Interviewer: This site mixes hydrophobic side chains, exposed backbone and charges of both signs, so a binder has to cover greasy surface without leaving polar groups unpartnered. It belongs to the HAD-hydrolase yfnB from Exiguobacterium.

The target sequence is: MKRYDAILFDVDDTLLDFKQSEHVALEQLLAAHNVRMTDELKQQYVAINSGLWRAFERGEVGREDVLMGRHTQLFDTLGITINAHEVEQRYRDHLHAGVHVIDGALELVQTLSEQYPLYIVTNGVTETQFKRLEASGLLPYFQDVFVSDATGSQKPMKPFFDYVFERVSDVTPERGLIVGDSLTADIAGGRMYGLDTCWYNPHEVAATVETTYEIRDLNELKTIL

The starting minibinder, 91 residues long, is: MSDEDRDELEAVRAFRGLPVDDPAAFQPGLYYFLHVLDDLGLEVLQELAAKLDAFLASMAESGKDDPATRRLRRQAERARARVERLIRERQ

This is the structural model for those sequences.
């Protein structure tokens, strides 16, 4: 009948459009410091933020280093001294106010929840992710939500997946599928832990890690399962 | 009182207020408890088990079998099984 006993979904840039929320939040932050958002500044921030999250995934920095460092690094290039905690709180308030569901995500989750127990696995901050999931209407379709800051670890690290599978009892990793856009956190992490993997690759980036499935449109997953 | 102690107290108070006969109000609170469950003491775990049993009985009495109800019932049943395991470990 079904090949999997659990499906694990990433949130940001898999189910929710984090890039759009990030754009709006950053623009509002810069405006508060009398700085006009430009494509160059956005690209610089995205590079800093993604670099810090990748370092976090590798265990090289802690979560606080990411949340504070992304702001201090950007504003240092502008010659502006900031209170990093205050700026981070303001930035998160903006992220909470703007939630965008990726096209097809709600329908996919509704359909699959009829057939499979669904779980969320996300690197981030518990309060932020729950507020965004509630606002999006996605939350009721999931059996549980695993946010890295609540676990003491993060994707792709083994202790994070140990935490998850201890709580998703009666499911072995070989009967699980992880779905996400991150080749490192989701795909490499899932492979390491023994999950099948589905890489959401809407921009057709070249693969650098093996994956069980690759999709460009979320609704393709309904055909595969 | 540490931040962890404050969160546990708030969670227990919030849970005690959840209506067992209103699935839409119950489900959001259940997610929060899943995050603190391992830290709860035996007496609170036993209280939580009783509340989950009451909720599951209420759902069975309703006779509803729509997809949303089935998902929530599965979630509550899994939560109850975890609570039971934790109770056994602490005894």
């Amino acid at each position: 009948m079904k090949r999997y006993d659990a499906i694990l979904f990433d949130v940001d840039d898999t189910l929710l459009d984090f890039k759009q929320s990030e754009h709006v939040a950053l623009e509002q932050l810069l405006a508060a410091h009398n700085v006009r958002m430009t494509d160059e500044l956005k690209q610089q921030y995205v590079a800093i933020n993604s670099g810090l999250w990748r370092a976090f995934e590798r265990g090289e920095v802690g979560r606080e280093d990411v949340l504070m460092g992304r702001h201090t690094q950007l504003f240092d290039t502008l010659g502006i001294t900031i209170n990093a905690h205050e700026v981070e709180q303001r930035y998160r308030d903006h992220l909470h106010a703007g939630v965008h569901v990726i096209d097809g995500a709600l329908e996919l989750v509704q359909t699959l929840s009829e057939q499979y127990p669904l779980y969320i696995v996300t690197n981030g901050v518990t309060e932020t992710q729950f507020k965004r999931l509630e606002a999006s209407g996605l939350l009721p379709y999931f059996q549980d939500v695993f946010v890295s800051d609540a676990t003491g670890s993060q994707k792709p690290m083994k202790p994070f997946f140990d935490y998850v599978f201890e709580r998703v009892s009666d499911v072995t990793p070989e009967r699980g599928l992880i779905v996400g856009d991150s080749l490192t956190a989701d795909i490499a992490g899932g492979r390491m832990y023994g999950l099948d993997t589905c890489w959401y690759n809407p921009h057709e980036v070249a693969a650098t890690v093996e994956t069980t499935y690759e999709i460009r449109d979320l609704n393709e997953l309904k055909t595969i399962l | 009182m540490s931040d962890e102690d404050r969160d546990e107290l708030e969670a227990v108070r919030a849970f005690r207020g959840l209506p067992v006969d209103d699935p839409a109000a119950f489900q959001p609170g259940l997610y929060y408890f899943l995050h603190v469950l391992d830290d709860l003491g035996l007496e609170v775990l036993q209280e939580l088990a009783a509340k989950l049993d009451a909720f599951l009985a209420s759902m069975a009495e309703s006779g509803k079998d729509d997809p949303a109800t089935r998902r929530l019932r599965r979630q509550a049943e899994r939560a109850r099984a975890r609570v039971e395991r934790l109770i056994r470990e602490r005894q």

What supports your answers?

Designer: Every structure and every change in binding comes from computation, and none has been measured.

Interviewer: How does Y31S, in the binder's second helix, affect binding?

Designer: The predicted effect is about neutral. Tyrosine lies against target F130, L139, F142, D144 and V145 and hydrogen-bonds to the backbone of L139 and F142, whereas serine touches only L139. Binder H35 gains contacts with target T126 and V147, which may compensate. Y31 stays.

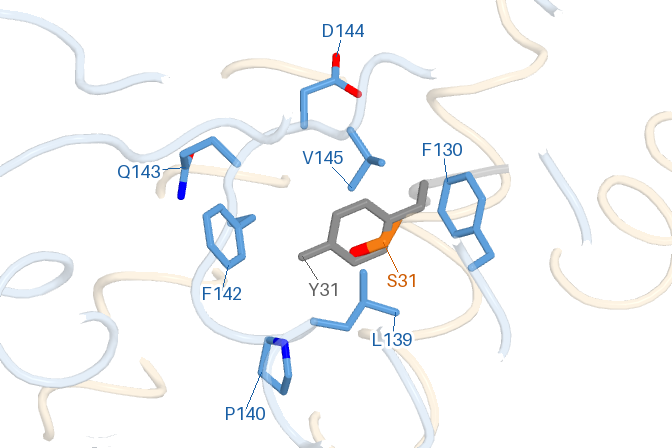
Y31S near target F130, L139 and F142, with the old side chain gray, the new one orange and target residues blue. Throughout, dashed lines are the polar contacts of just the one model drawn; only those that persist from model to model count as bonds in the text.

Interviewer: What does R78L, in the fourth helix, do to affinity?

Designer: It lowers predicted affinity. Arginine hydrogen-bonds to target Y119, which leucine's hydrocarbon side chain cannot do. That may be the cost, though the variant has no reliable bound structure to inspect. R78 stays.

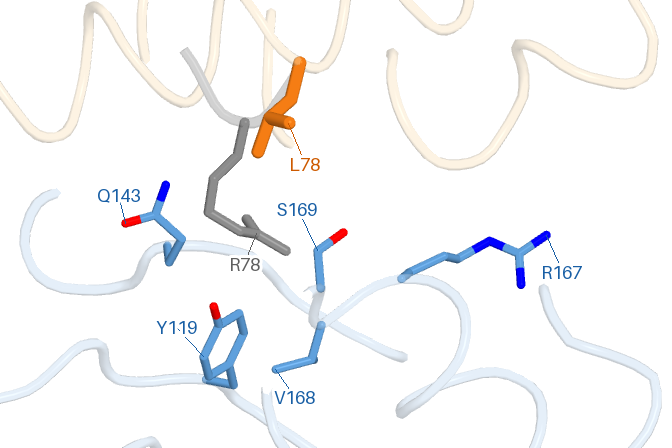
R78L with target Y119, R167 and S169.

Interviewer: Does D38Q, in the second helix, bind less well than the best design so far?

Designer: Yes, it is expected to bind less well, so D38 remains. Aspartate forms a salt bridge with target R167. Glutamine is polar but uncharged, so losing that attraction is a plausible cause, although the variant's placement is uncertain.

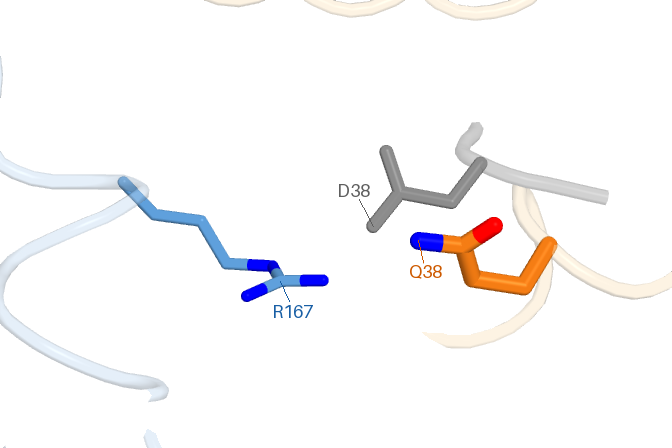
D38Q beside target R167.

Interviewer: Does Q27M, in the same helix, make the binder less effective?

Designer: Yes, less effective in the prediction. Glutamine rests on target P140 and hydrogen-bonds to its backbone. Methionine has no side-chain donor for that bond, which may matter, but its own contacts cannot be assigned. Q27 is kept.

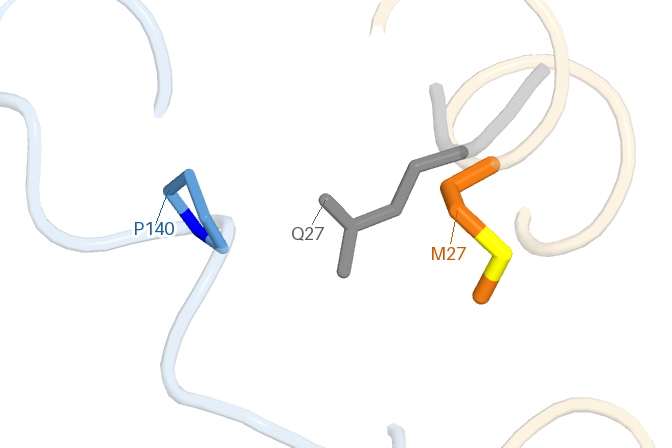
Q27M overlaid on the earlier design's pose, beside target P140.

Interviewer: How would you characterise L34H, also in the second helix?

Designer: As neutral, with modelled binding about the same. Leucine leans on target D144, and histidine hydrogen-bonds to it instead. Meanwhile binder R82 loses its salt bridge to that aspartate, so one polar interaction may simply displace another. L34 stays.

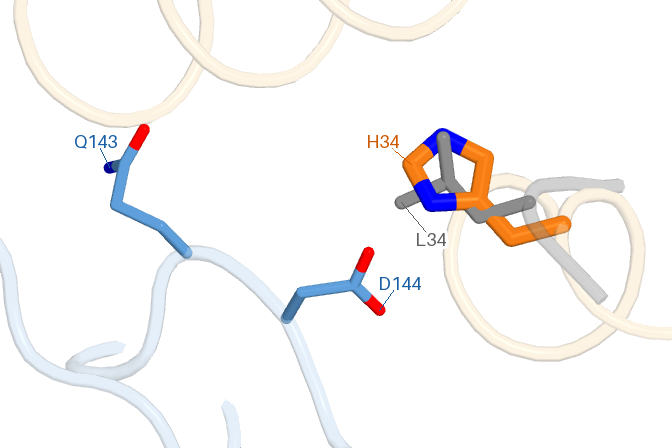
L34H with target Q143 and D144.

Interviewer: Tell me what R82E, in the fourth helix, does to affinity.

Designer: Computed affinity falls, and R82 is retained. Arginine pairs with target D144 while sitting near the like charge of target R167. Glutamate might suit R167, but would give up the bridge and could repel D144. Without a dependable pose, that remains an inference.

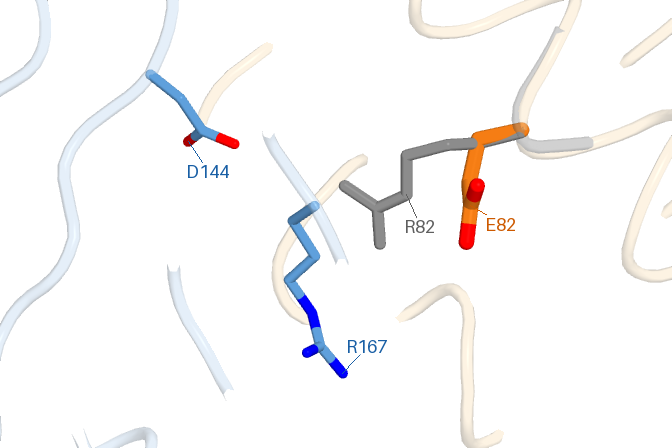
R82E laid onto the earlier design's pose, with target D144 and R167.

Interviewer: Does the L48A variant, altered in the third helix, bind less well?

Designer: No, it is predicted to bind better and becomes the best design so far. Neither side chain steadily touches the target, so direct contacts don't explain this. Binder H35 newly meets target T126 and A150, perhaps because the smaller alanine lets the helices settle differently.

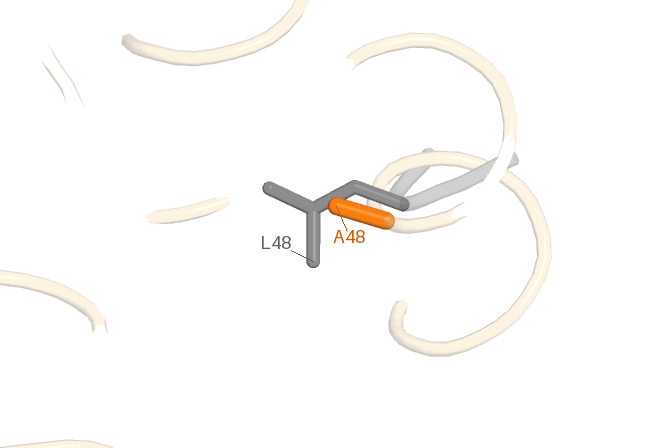
L48A, with no target residue close enough to draw.

Interviewer: With L48A in place, does P67R in the fourth helix render the binder less effective?

Designer: Yes, far less effective by prediction, so P67 stays. Proline sits against target E114. Arginine looks like a natural partner for glutamate, yet no convincing complex emerges. A long, flexible side chain may not fit where the compact ring does.

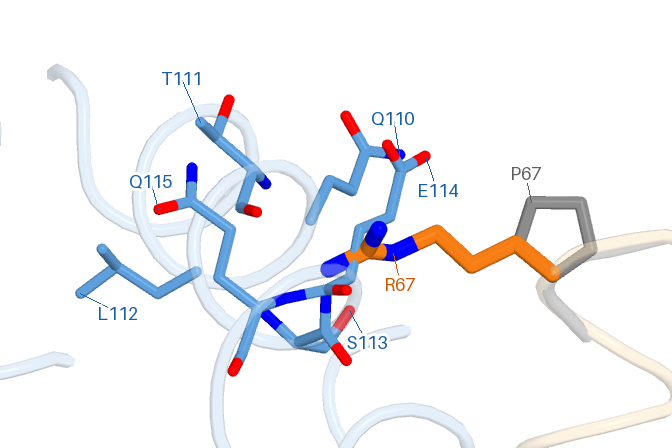
P67R superimposed on the earlier design's pose, near target S113, E114 and Q115.

Interviewer: What is the effect of D7F, in the first helix?

Designer: Strongly favourable: predicted binding improves greatly, and D7F joins L48A. Aspartate has no lasting target contact, while phenylalanine reaches target T126. Binder R74 also gains contact with target P117. The ring probably buries surface that a short, charged side chain cannot cover.

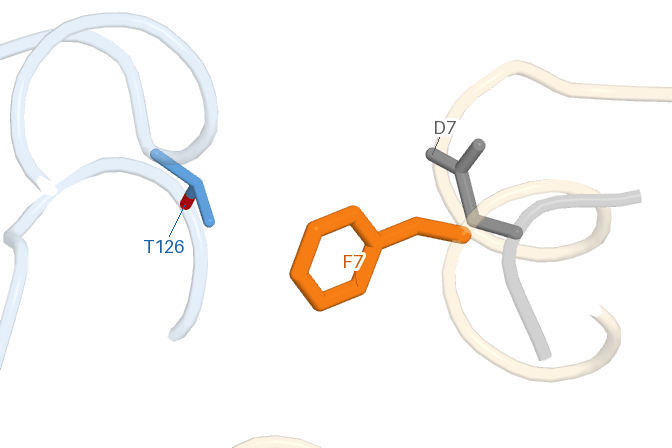
D7F beside target T126.

Interviewer: What happens to affinity with Q75E, in the fourth helix?

Designer: It is predicted to drop sharply, so Q75 remains. Glutamine nestles against target Q143, and each side chain hydrogen-bonds to the other's backbone. Glutamate has nearly the same shape, but cannot donate a hydrogen bond and could put negative charge beside a backbone carbonyl. The variant's binding geometry is too uncertain to confirm this.

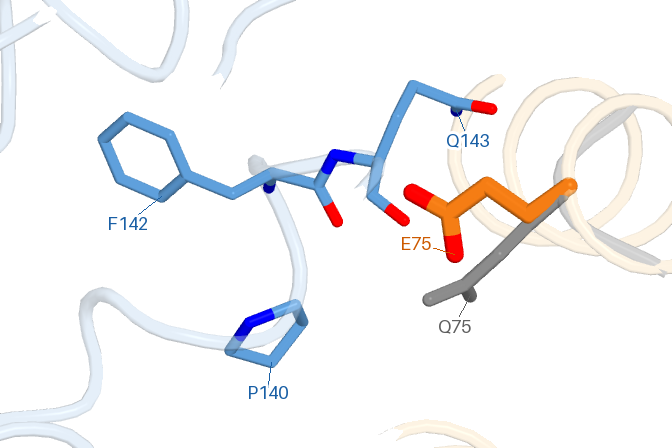
Q75E overlaid on the earlier design's pose, with target P140, F142 and Q143.

Interviewer: Does F7W bind less well than the best design so far?

Designer: Yes, far less well as modelled. Tryptophan touches target E127 in place of T126, and binder R74 loses target P117. The larger ring system may be unable to sit where phenylalanine does. F7 is kept.

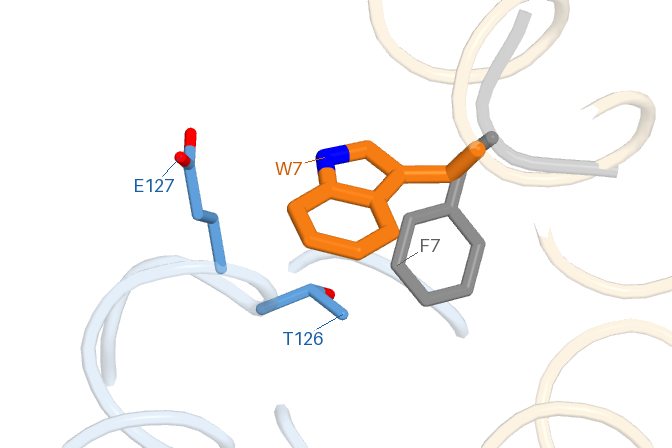
F7W with target T126 and E127.

Interviewer: Does Y31S make the binder less effective when added to D7F+L48A?

Designer: No, it is predicted to be more effective, and it is carried forward. Serine again keeps only target L139, giving up F130, F142 and the backbone hydrogen bonds. Elsewhere, binder D3 forms a salt bridge with target R92, binder F7 reaches target E127, and binder Q75 bonds to the backbone of target F142. Binder Q27, L34 and R74 lose contacts.

This replacement is neutral in the starting design. With F7 present, removing the bulky tyrosine may let the first helix engage more fully.

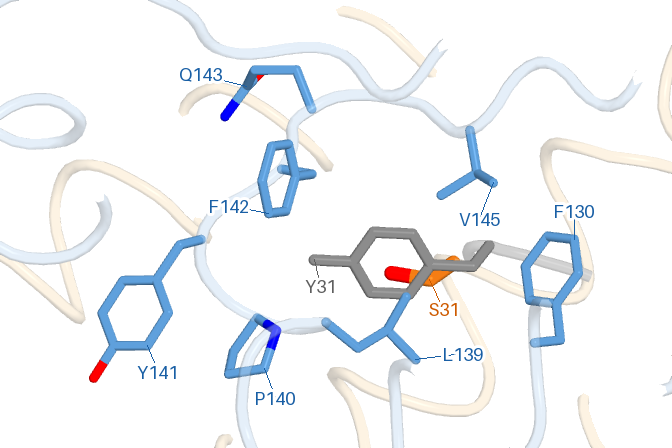
Y31S among target F130, L139, P140 and F142.

Interviewer: How does S31V affect binding?

Designer: Computed binding is essentially unaltered, so S31 stays. Valine touches target L139 just as serine does. Binder L34 and R74 regain target D144 and P117, respectively, without a clear benefit. Serine's hydroxyl therefore seems dispensable.

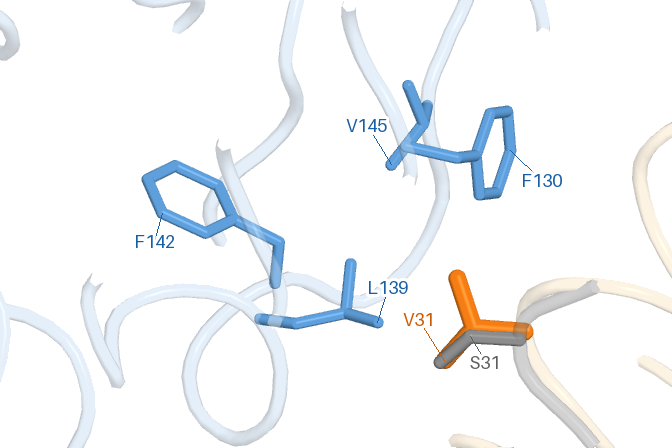
S31V with target F130, L139, F142 and V145.

Interviewer: What does F7Y do to affinity?

Designer: It lowers expected affinity a great deal, and F7 remains. Phenylalanine now spans target T126, E127 and F130, whereas tyrosine loses E127. Its hydroxyl may be crowded or costly to bury. Together with tryptophan, this suggests little tolerance for extra bulk or polarity on the ring.

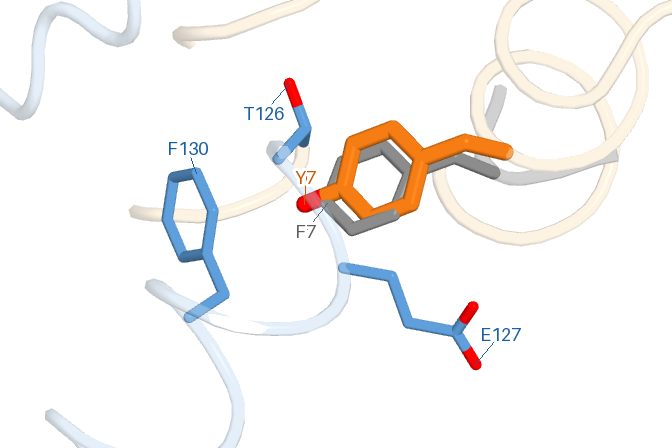
F7Y with target T126, E127 and F130.

Interviewer: Does the R82D variant bind less well?

Designer: Yes, it is predicted to bind far less well, so R82 stays. Aspartate cannot reproduce arginine's salt bridge to target D144, and the variant cannot be placed reliably. Both acids do poorly here, suggesting that complementing D144 matters more than relieving repulsion from target R167.

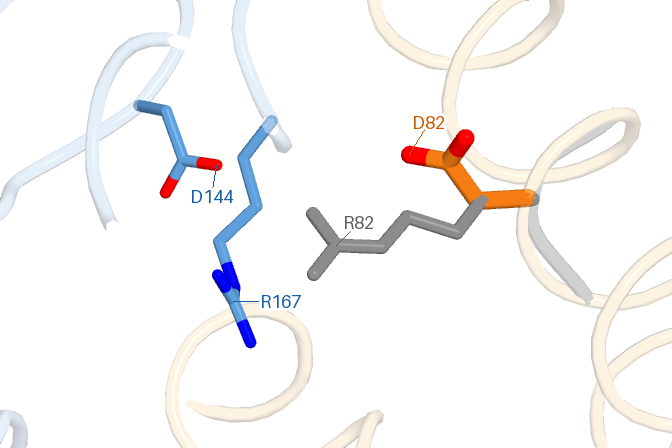
R82D laid onto the earlier design's pose, beside target D144 and R167.

Interviewer: Does A14R, in the first helix, leave the binder less effective?

Designer: No, the modelled binder is more effective, and the replacement is kept. Alanine makes no consistent target contact, but arginine has the length and charge to form a salt bridge with target E134. Binder P28 also meets E134, and binder Y32 bonds to the backbone of target F130. These gains plausibly outweigh the hydrogen bond lost between binder H35 and target T126.

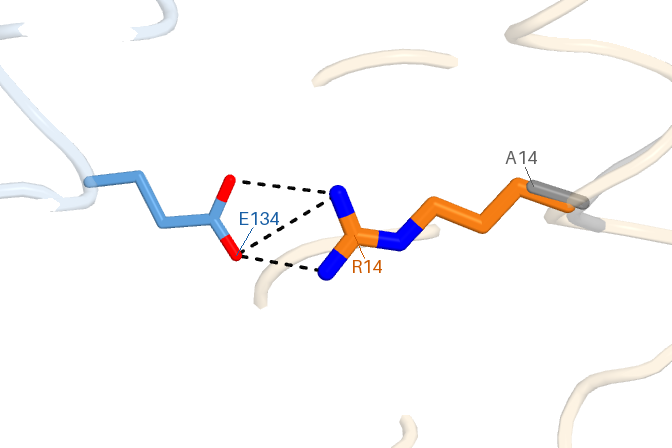
A14R beside target E134.

Interviewer: Which design ranks highest overall?

Designer: D7F+A14R+Y31S+L48A, which is predicted to bind far better than the start, with a confidently modelled interface.

Its sequence is: MSDEDRFELEAVRRFRGLPVDDPAAFQPGLSYFLHVLDDLGLEVLQEAAAKLDAFLASMAESGKDDPATRRLRRQAERARARVERLIRERQ

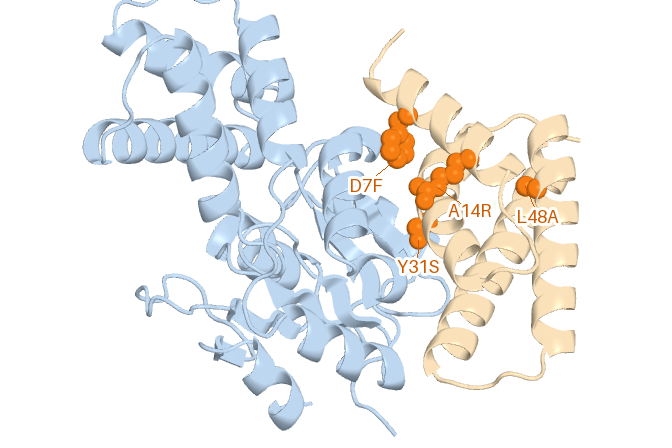
The whole final complex, with the target pale blue, the binder pale orange and side chains that differ from the start as orange spheres.

Interviewer: What does this target want from a binder?

Designer: The predictions favor an interface spread over three helices. On the first, they favor phenylalanine at position 7 against target T126, E127 and F130, and arginine at 14 paired with target E134.

On the second, they favor glutamine at 27 by target P140 and aspartate at 38 facing target R167. Once F7 and A48 are present, a small residue at 31, serine or valine, suits target L139, while binder Y32 and H35 cover target F130. Position 34 accepts leucine or histidine, at least in the starting design.

On the fourth, they favor compact proline at 67, glutamine at 75 for the backbone of target F142 and Q143, a hydrogen-bonding arginine at 78, and arginine at 82 for target D144. Away from direct contact, alanine is preferred to leucine at 48.

They argue against tryptophan or tyrosine at 7, arginine at 67, acids at 75 or 82, neutralising 38, and trading the polar side chains at 27 or 78 for hydrophobic ones.